# Minibinder swaps against a Pseudomonas DUF3203 protein

The target is a DUF3203 domain-containing protein from an unclassified Pseudomonas.

Target sequence: MPARKQMSLKQMEIHAKALCFDWNEKYPEGTTVDYESTRGSGVTLRAETKGEAFVSSCEAVIFISGVSGYVSVEHCKAVESDAVVA

Starting binder, the first template: SEEELEKEIDKLFDEVEEAIRKIYKMVKDKKIRRKALRQVTEASLDILVLREEKFLEENPNVSEEEQDKKFREFFREQRKRMDEVMAEAEKNN

Predicted starting complex, target first:
Amino acid sequence: MPARKQMSLKQMEIHAKALCFDWNEKYPEGTTVDYESTRGSGVTLRAETKGEAFVSSCEAVIFISGVSGYVSVEHCKAVESDAVVA
Amino acid sequence: SEEELEKEIDKLFDEVEEAIRKIYKMVKDKKIRRKALRQVTEASLDILVLREEKFLEENPNVSEEEQDKKFREFFREQRKRMDEVMAEAEKNN
Repeated sequence: MPARKQMSLKQMEIHAKALCFDWNEKYPEGTTVDYESTRGSGVTLRAETKGEAFVSSCEAVIFISGVSGYVSVEHCKAVESDAVVA
Repeated sequence: SEEELEKEIDKLFDEVEEAIRKIYKMVKDKKIRRKALRQVTEASLDILVLREEKFLEENPNVSEEEQDKKFREFFREQRKRMDEVMAEAEKNN
């Protein structure tokens, strides 16, 4: 992966807060996401968010259905809200 | 330093706004455009990090509550600024 600018722990915490605030403003609890446990793998799990995104260990994280423990918000992509009508 | 932070903040604002304008000019498909705009979100969040750092360097004794309040202010102001750039870019393309 290309190197990013190295961040201090304080910068990482602030960045995680920004990600959480951005996510929570856009997506309510229960938002459908495609979760990719390994970025770039193309292997996704479709799930629903449980609760708001929050900061844990300087990382923006969230709980999703079907996964034990929390996952990185950066690995979640919200699916469009207009669901496919059967 | 504060001076280096301010310079980097200004640079990132310029880069983010130009990226938004380029995306609207180059990408017409709404789904593809939304994906590209999400990538700009990462750069814009870096602006918030630097602005909060600058604020904390200028106000070393501010309470955690005041820090959080200022962060929310920066976020909302920045979101409004980006929305204005996107609205203008959409009108022009």

All structures and binding outcomes here are computed, not measured.

## F75->R

Judged against the template, the F75->R mutant's predicted hold on the target is looser. On binder helix 3, F75 lies against target F21, D22 and E25. Arginine might seem suited to those acids, but the mutant has no reliable docking, suggesting that nonpolar packing matters more here.

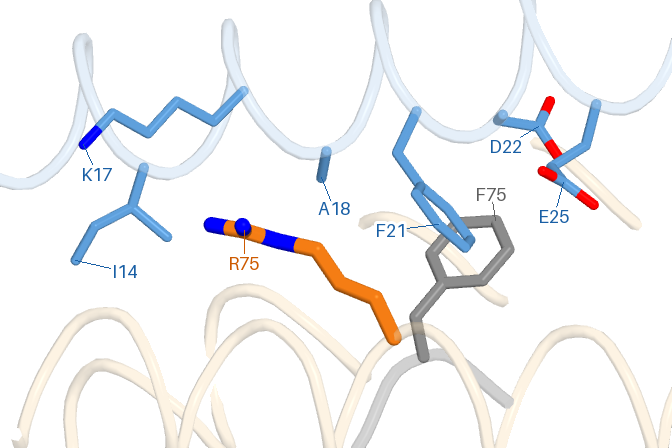
F75->R near target F21, D22 and E25, with the old side chain gray, the new one orange and target residues blue. The close-ups each come from a single predicted structure, whose polar contacts are dashed; a bond that most other predictions lack is treated as absent in the text.

## R79->F

Flag on R79->F: predicted affinity loss. Further along helix 3, R79 forms a salt bridge with target E25. Phenylalanine cannot pair with that charge, which may explain why the complex becomes uncertain.

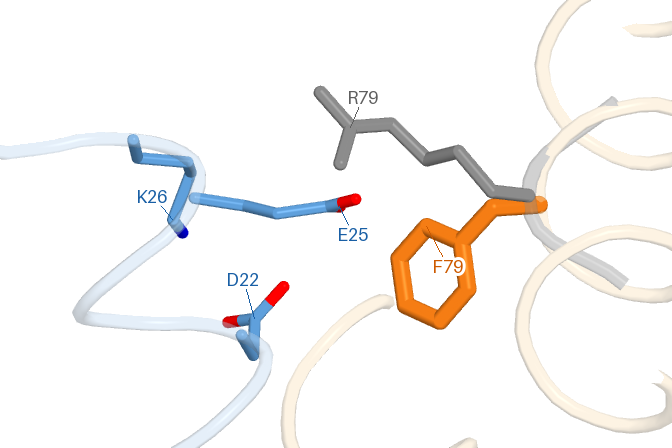
R79->F overlaid on the template's pose, near target D22, E25 and K26.

## D46->A, E52->Y, E53->K, F71->N

Compared with the template, this mutant shows a computed loss of affinity. On binder helix 2, D46 grazes target M7 and H15, E52 rests on I14, and E53 hydrogen-bonds to Q11. Binder F71 covers target K17 and A18. No dependable binding mode remains, and the swaps' effects cannot be separated.

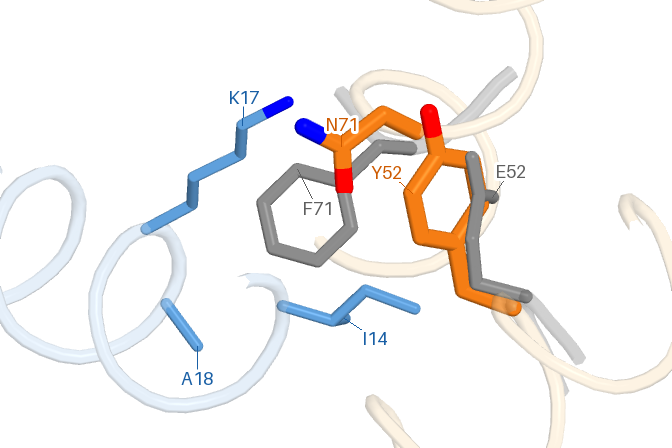
F71->N and E52->Y overlaid on the template's pose, near target I14, K17 and A18.

## E8->T, E42->A, E52->R, Q67->E

These swaps together are predicted to be detrimental to binding. Binder E8 and E42 have no stable contacts, Q67 brushes target K10, and E52 meets target I14. The mutant's placement is unresolved, with no single swap identifiable as the cause.

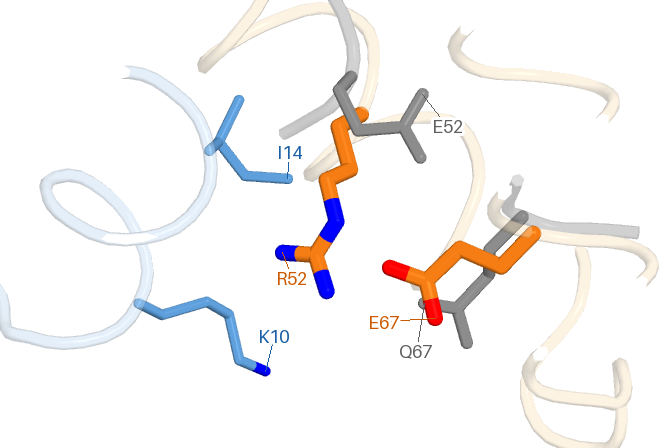
E52->R and Q67->E near target K10 and I14.

## L45->W

With L45->W, the binder is predicted to outperform the template. On helix 2, leucine touches target A18 and L19. Tryptophan keeps these and reaches H15 and D22, so its broad ring probably covers the target helix better.

The binder also shifts: its D46 hydrogen-bonds to target H15 and its F75 reaches A18, while its V49 leaves H15 and its E53 leaves Q11. This mutant becomes the template.

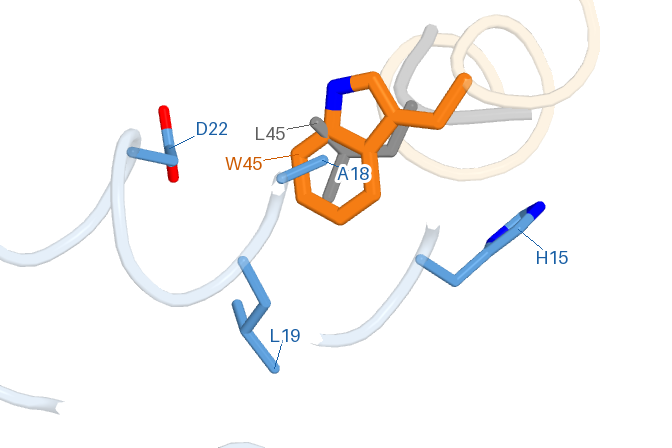
L45->W near target H15, A18, L19 and D22.

## F71->W

The F71->W mutant's modelled hold is much looser than the template's. Binder F71 now sits among target I14, K17, A18 and F21. With tryptophan no credible complex emerges, perhaps because the larger ring crowds this site.

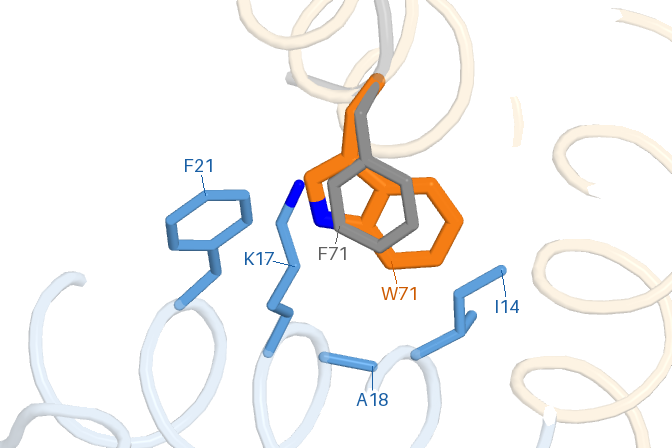
F71->W overlaid on the template's pose, near target I14, K17, A18 and F21.

## R38->Q, A43->Y, R72->K, F75->Y

Flag on this combination: large predicted affinity loss. Binder R72 leans on target F21, and binder F75 on A18, F21 and D22. Binder R38 and A43 lack persistent contacts. Although the swaps at 72 and 75 are conservative, the docking becomes unreliable, and any of the four could be responsible.

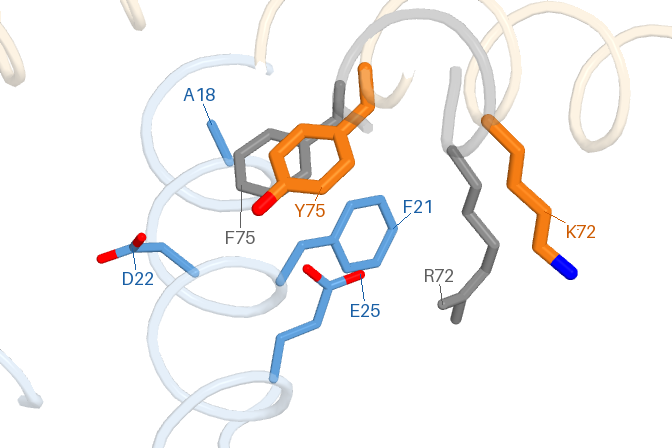
F75->Y and R72->K overlaid on the template's pose, near target A18, F21, D22 and E25.

## R38->Y

The binder carrying R38->Y alone shows a large computed loss of affinity. R38, on helix 2, has no lasting target partner in the template, yet the mutant cannot be placed with confidence. The contacts do not explain this.

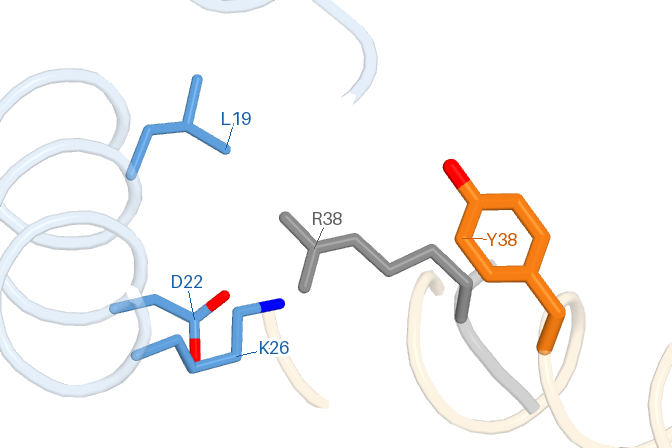
R38->Y with target L19, D22 and K26.

## V49->I

V49->I is likely detrimental to predicted binding. On helix 2, valine touches target Q11 and I14, and isoleucine adds K10. Binder D46 gains a hydrogen bond to target Q11, but binder E52 loses I14. The extra bulk may disturb the neighboring fit.

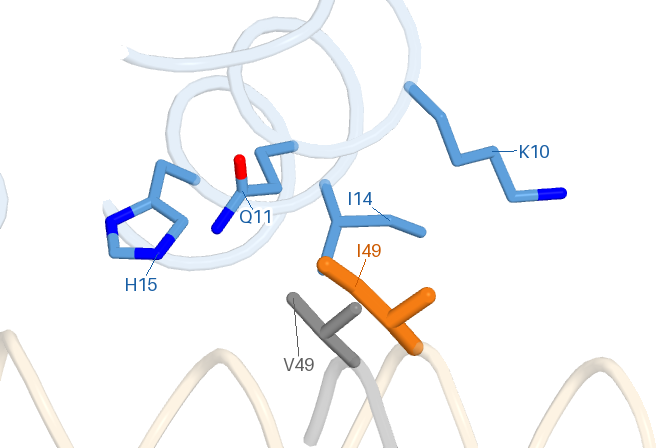
V49->I near target K10, Q11, I14 and H15.

## R38->Y, D46->Q, F75->N, R76->Y

This mutant is predicted to underperform the template badly, and its binding mode is unclear. The swaps alter binder D46's hydrogen bond to target H15, F75's packing around target F21, and R76's salt bridge to target E25. Since R38->Y alone gives a large drop, the others' costs remain unknown.

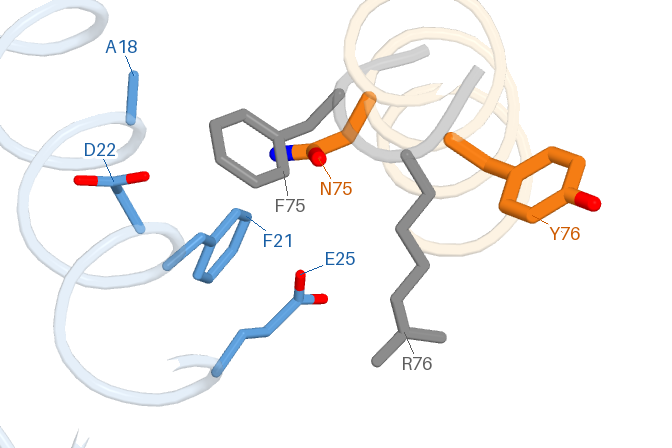
F75->N and R76->Y overlaid on the template's pose, near target A18, F21, D22 and E25.

## W45->Y

Judged against the template, the W45->Y mutant's predicted hold is looser. Tyrosine retains target H15, A18 and L19 but loses D22. Together with the leucine comparison, this suggests that tryptophan's full span matters more than aromatic character alone.

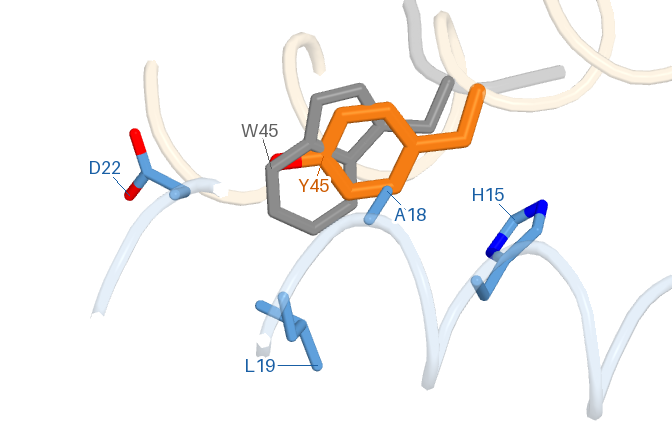
W45->Y near target H15, A18, L19 and D22.

## A43->G

Flag on A43->G: large predicted affinity loss, with no trustworthy docking. Binder A43 makes no consistent target contact, so the interface offers no explanation. Glycine's flexibility may destabilize helix 2 close to W45.

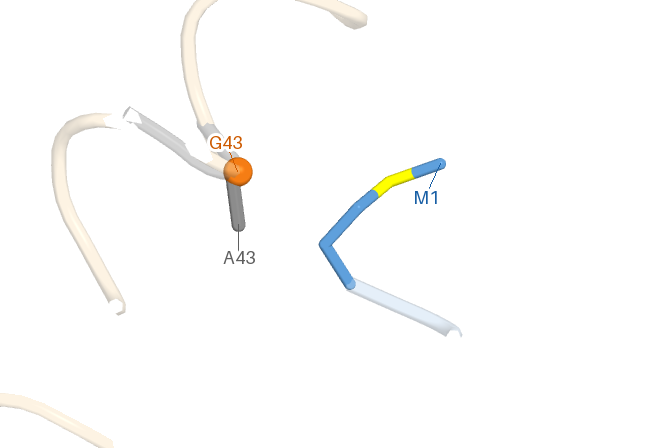
A43->G overlaid on the template's pose, with target M1.

## E52->A, F71->I, F75->M, A87->K

Compared with the template, this mutant shows a predicted gain in affinity. Binder A52 still touches target I14. I71 keeps target I14, A18 and F21 but releases K17, while M75 keeps F21 and D22 but releases A18. Position 87 has no steady partner before or after.

The binder repositions: its L48 reaches target A18, V49 trades I14 for H15, E53 regains its hydrogen bond to Q11, and D46 loses its bond to H15. Slimmer side chains may let the helices settle better, though no swap can be credited individually. This mutant becomes the template.

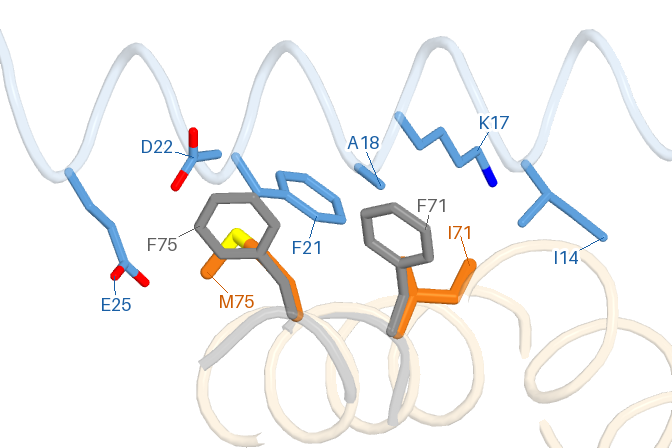
F71->I and F75->M, with the old binder overlaid on the new pose, near target I14, K17, A18, F21, D22 and E25.

## T41->D, W45->L, K54->E, L56->A

This set is predicted to be strongly detrimental, leaving no well-defined complex. It shrinks binder W45, which spans target H15, A18, L19 and D22, and binder L56, which touches target I14. Binder T41 and K54 have no regular partners. Reverting W45 plausibly contributes, but its share is not isolated.

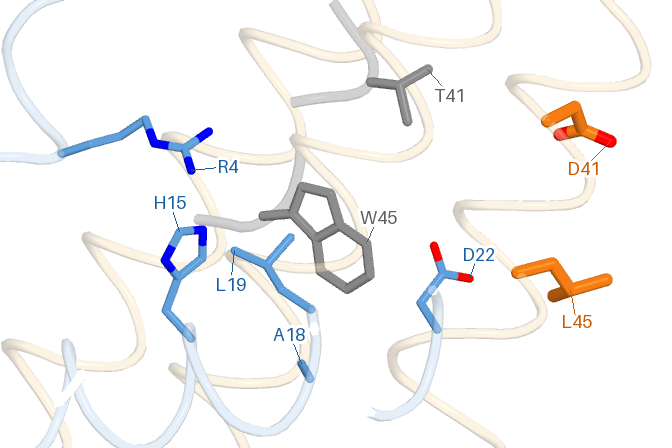
W45->L and T41->D overlaid on the template's pose, with target R4, H15, A18, L19 and D22.

## R79->L

With R79->L, the binder underperforms the template in the prediction. R79 now forms salt bridges with target D22 and E25, whereas leucine only skims D22. Both nonpolar replacements at 79 fare worse, pointing to a need for positive charge.

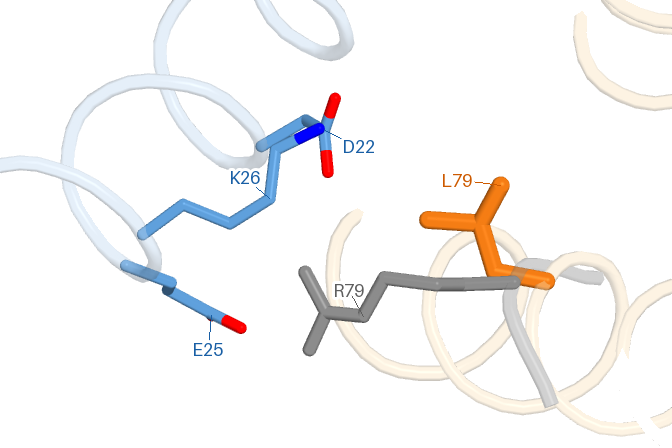
R79->L near target D22, E25 and K26.

## D68->N

The D68->N mutant's predicted hold is firmer than the template's. On helix 3, asparagine preserves packing against target K17 and F21 while replacing the salt bridge to K17 with a hydrogen bond. A neutral amide may be cheaper to bury beside F21.

Elsewhere, binder V49 reaches target M7, and binder R38 pairs with target E36 while approaching the like-charged R39. These changes may also matter. This mutant becomes the template.

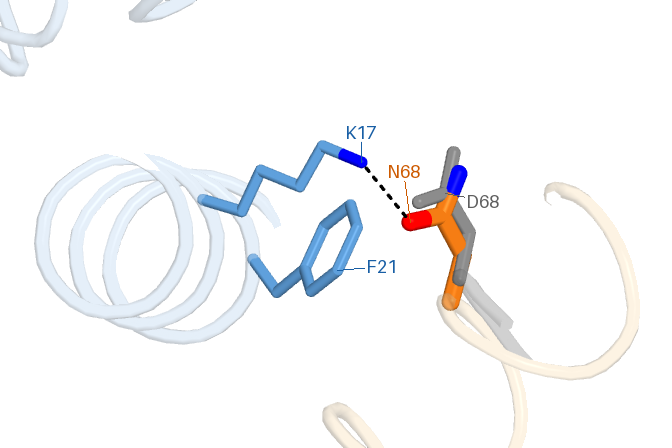
D68->N near target K17 and F21.

## A52->Q

Flag on A52->Q: large predicted affinity loss. Binder A52 rests on target I14, but glutamine finds no stable partner. The binder moves, its R38 leaving target E36 and R39 and its V49 leaving M7. A longer polar side chain seems to suit this arrangement poorly.

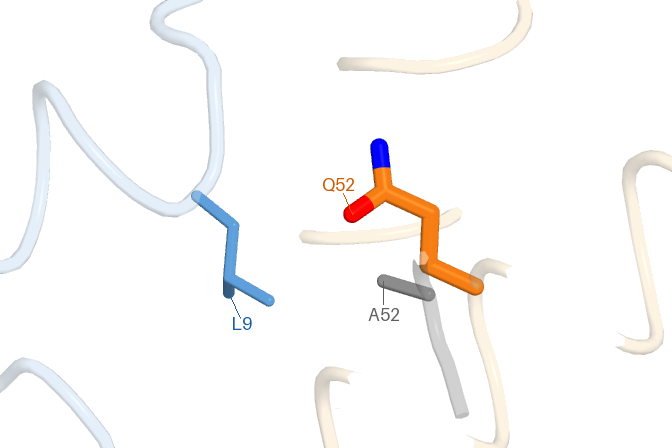
A52->Q, with the old binder overlaid on the new pose, and target L9.

## I71->M

The binder carrying I71->M shows a computed loss of affinity. Methionine keeps target I14 and F21 but exchanges A18 for K17. Binder V49 and L56 take up target I14 as A52 loses it. The R38 salt bridge and V49's contact with target M7 disappear, and binder R34 nears the like-charged target K77. Compact, branched isoleucine probably fits better over A18.

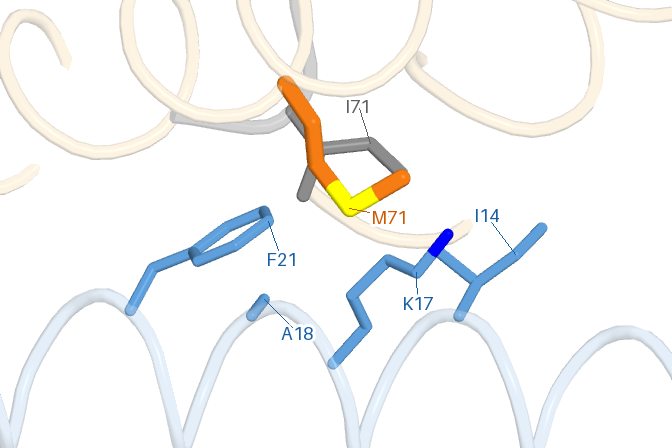
I71->M near target I14, K17, A18 and F21.

## The best design

The D68->N mutant is best overall, carrying L45->W, E52->A, D68->N, F71->I, F75->M and A87->K. Its modelled interface is confident, and it is predicted to bind far better than the starting binder.

Final sequence: SEEELEKEIDKLFDEVEEAIRKIYKMVKDKKIRRKALRQVTEASWDILVLRAEKFLEENPNVSEEEQNKKIREFMREQRKRMDEVMKEAEKNN

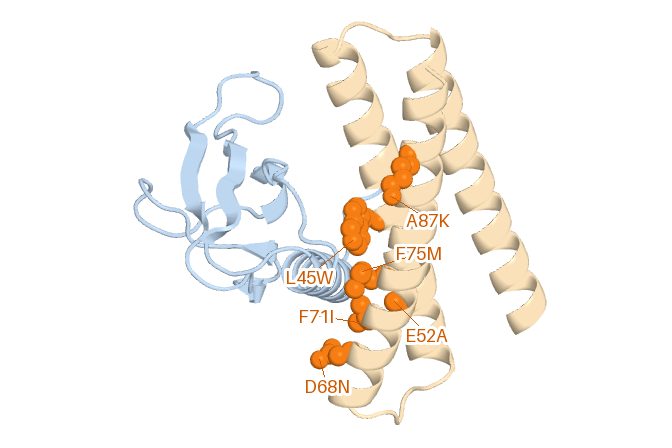
The final complex, with the target pale blue, the binder pale orange and side chains that differ from the start as orange spheres.

## What this target wants

The predictions favor binder helices 2 and 3 covering the target's helical face around I14, H15, A18, L19 and F21. On helix 2, they prefer broad tryptophan at 45, valine over isoleucine at 49, and small alanine at 52. On helix 3, they favor isoleucine at 71 and methionine at 75, although both arrive in one combined mutant with A52.

Around this core, the predictions favor neutral asparagine at 68 beside target K17, and arginine at 79 against target D22 and E25. In the final model, binder R76 also pairs with target E25, E53 with Q11, and R38 with E36, though these contacts' individual value is untested.

They disfavor tryptophan or methionine at 71, arginine at 75, glutamine at 52, and nonpolar residues at 79. Tyrosine at 38 and glycine at 43 are also best avoided: even positions without a steady target contact can carry a large predicted cost.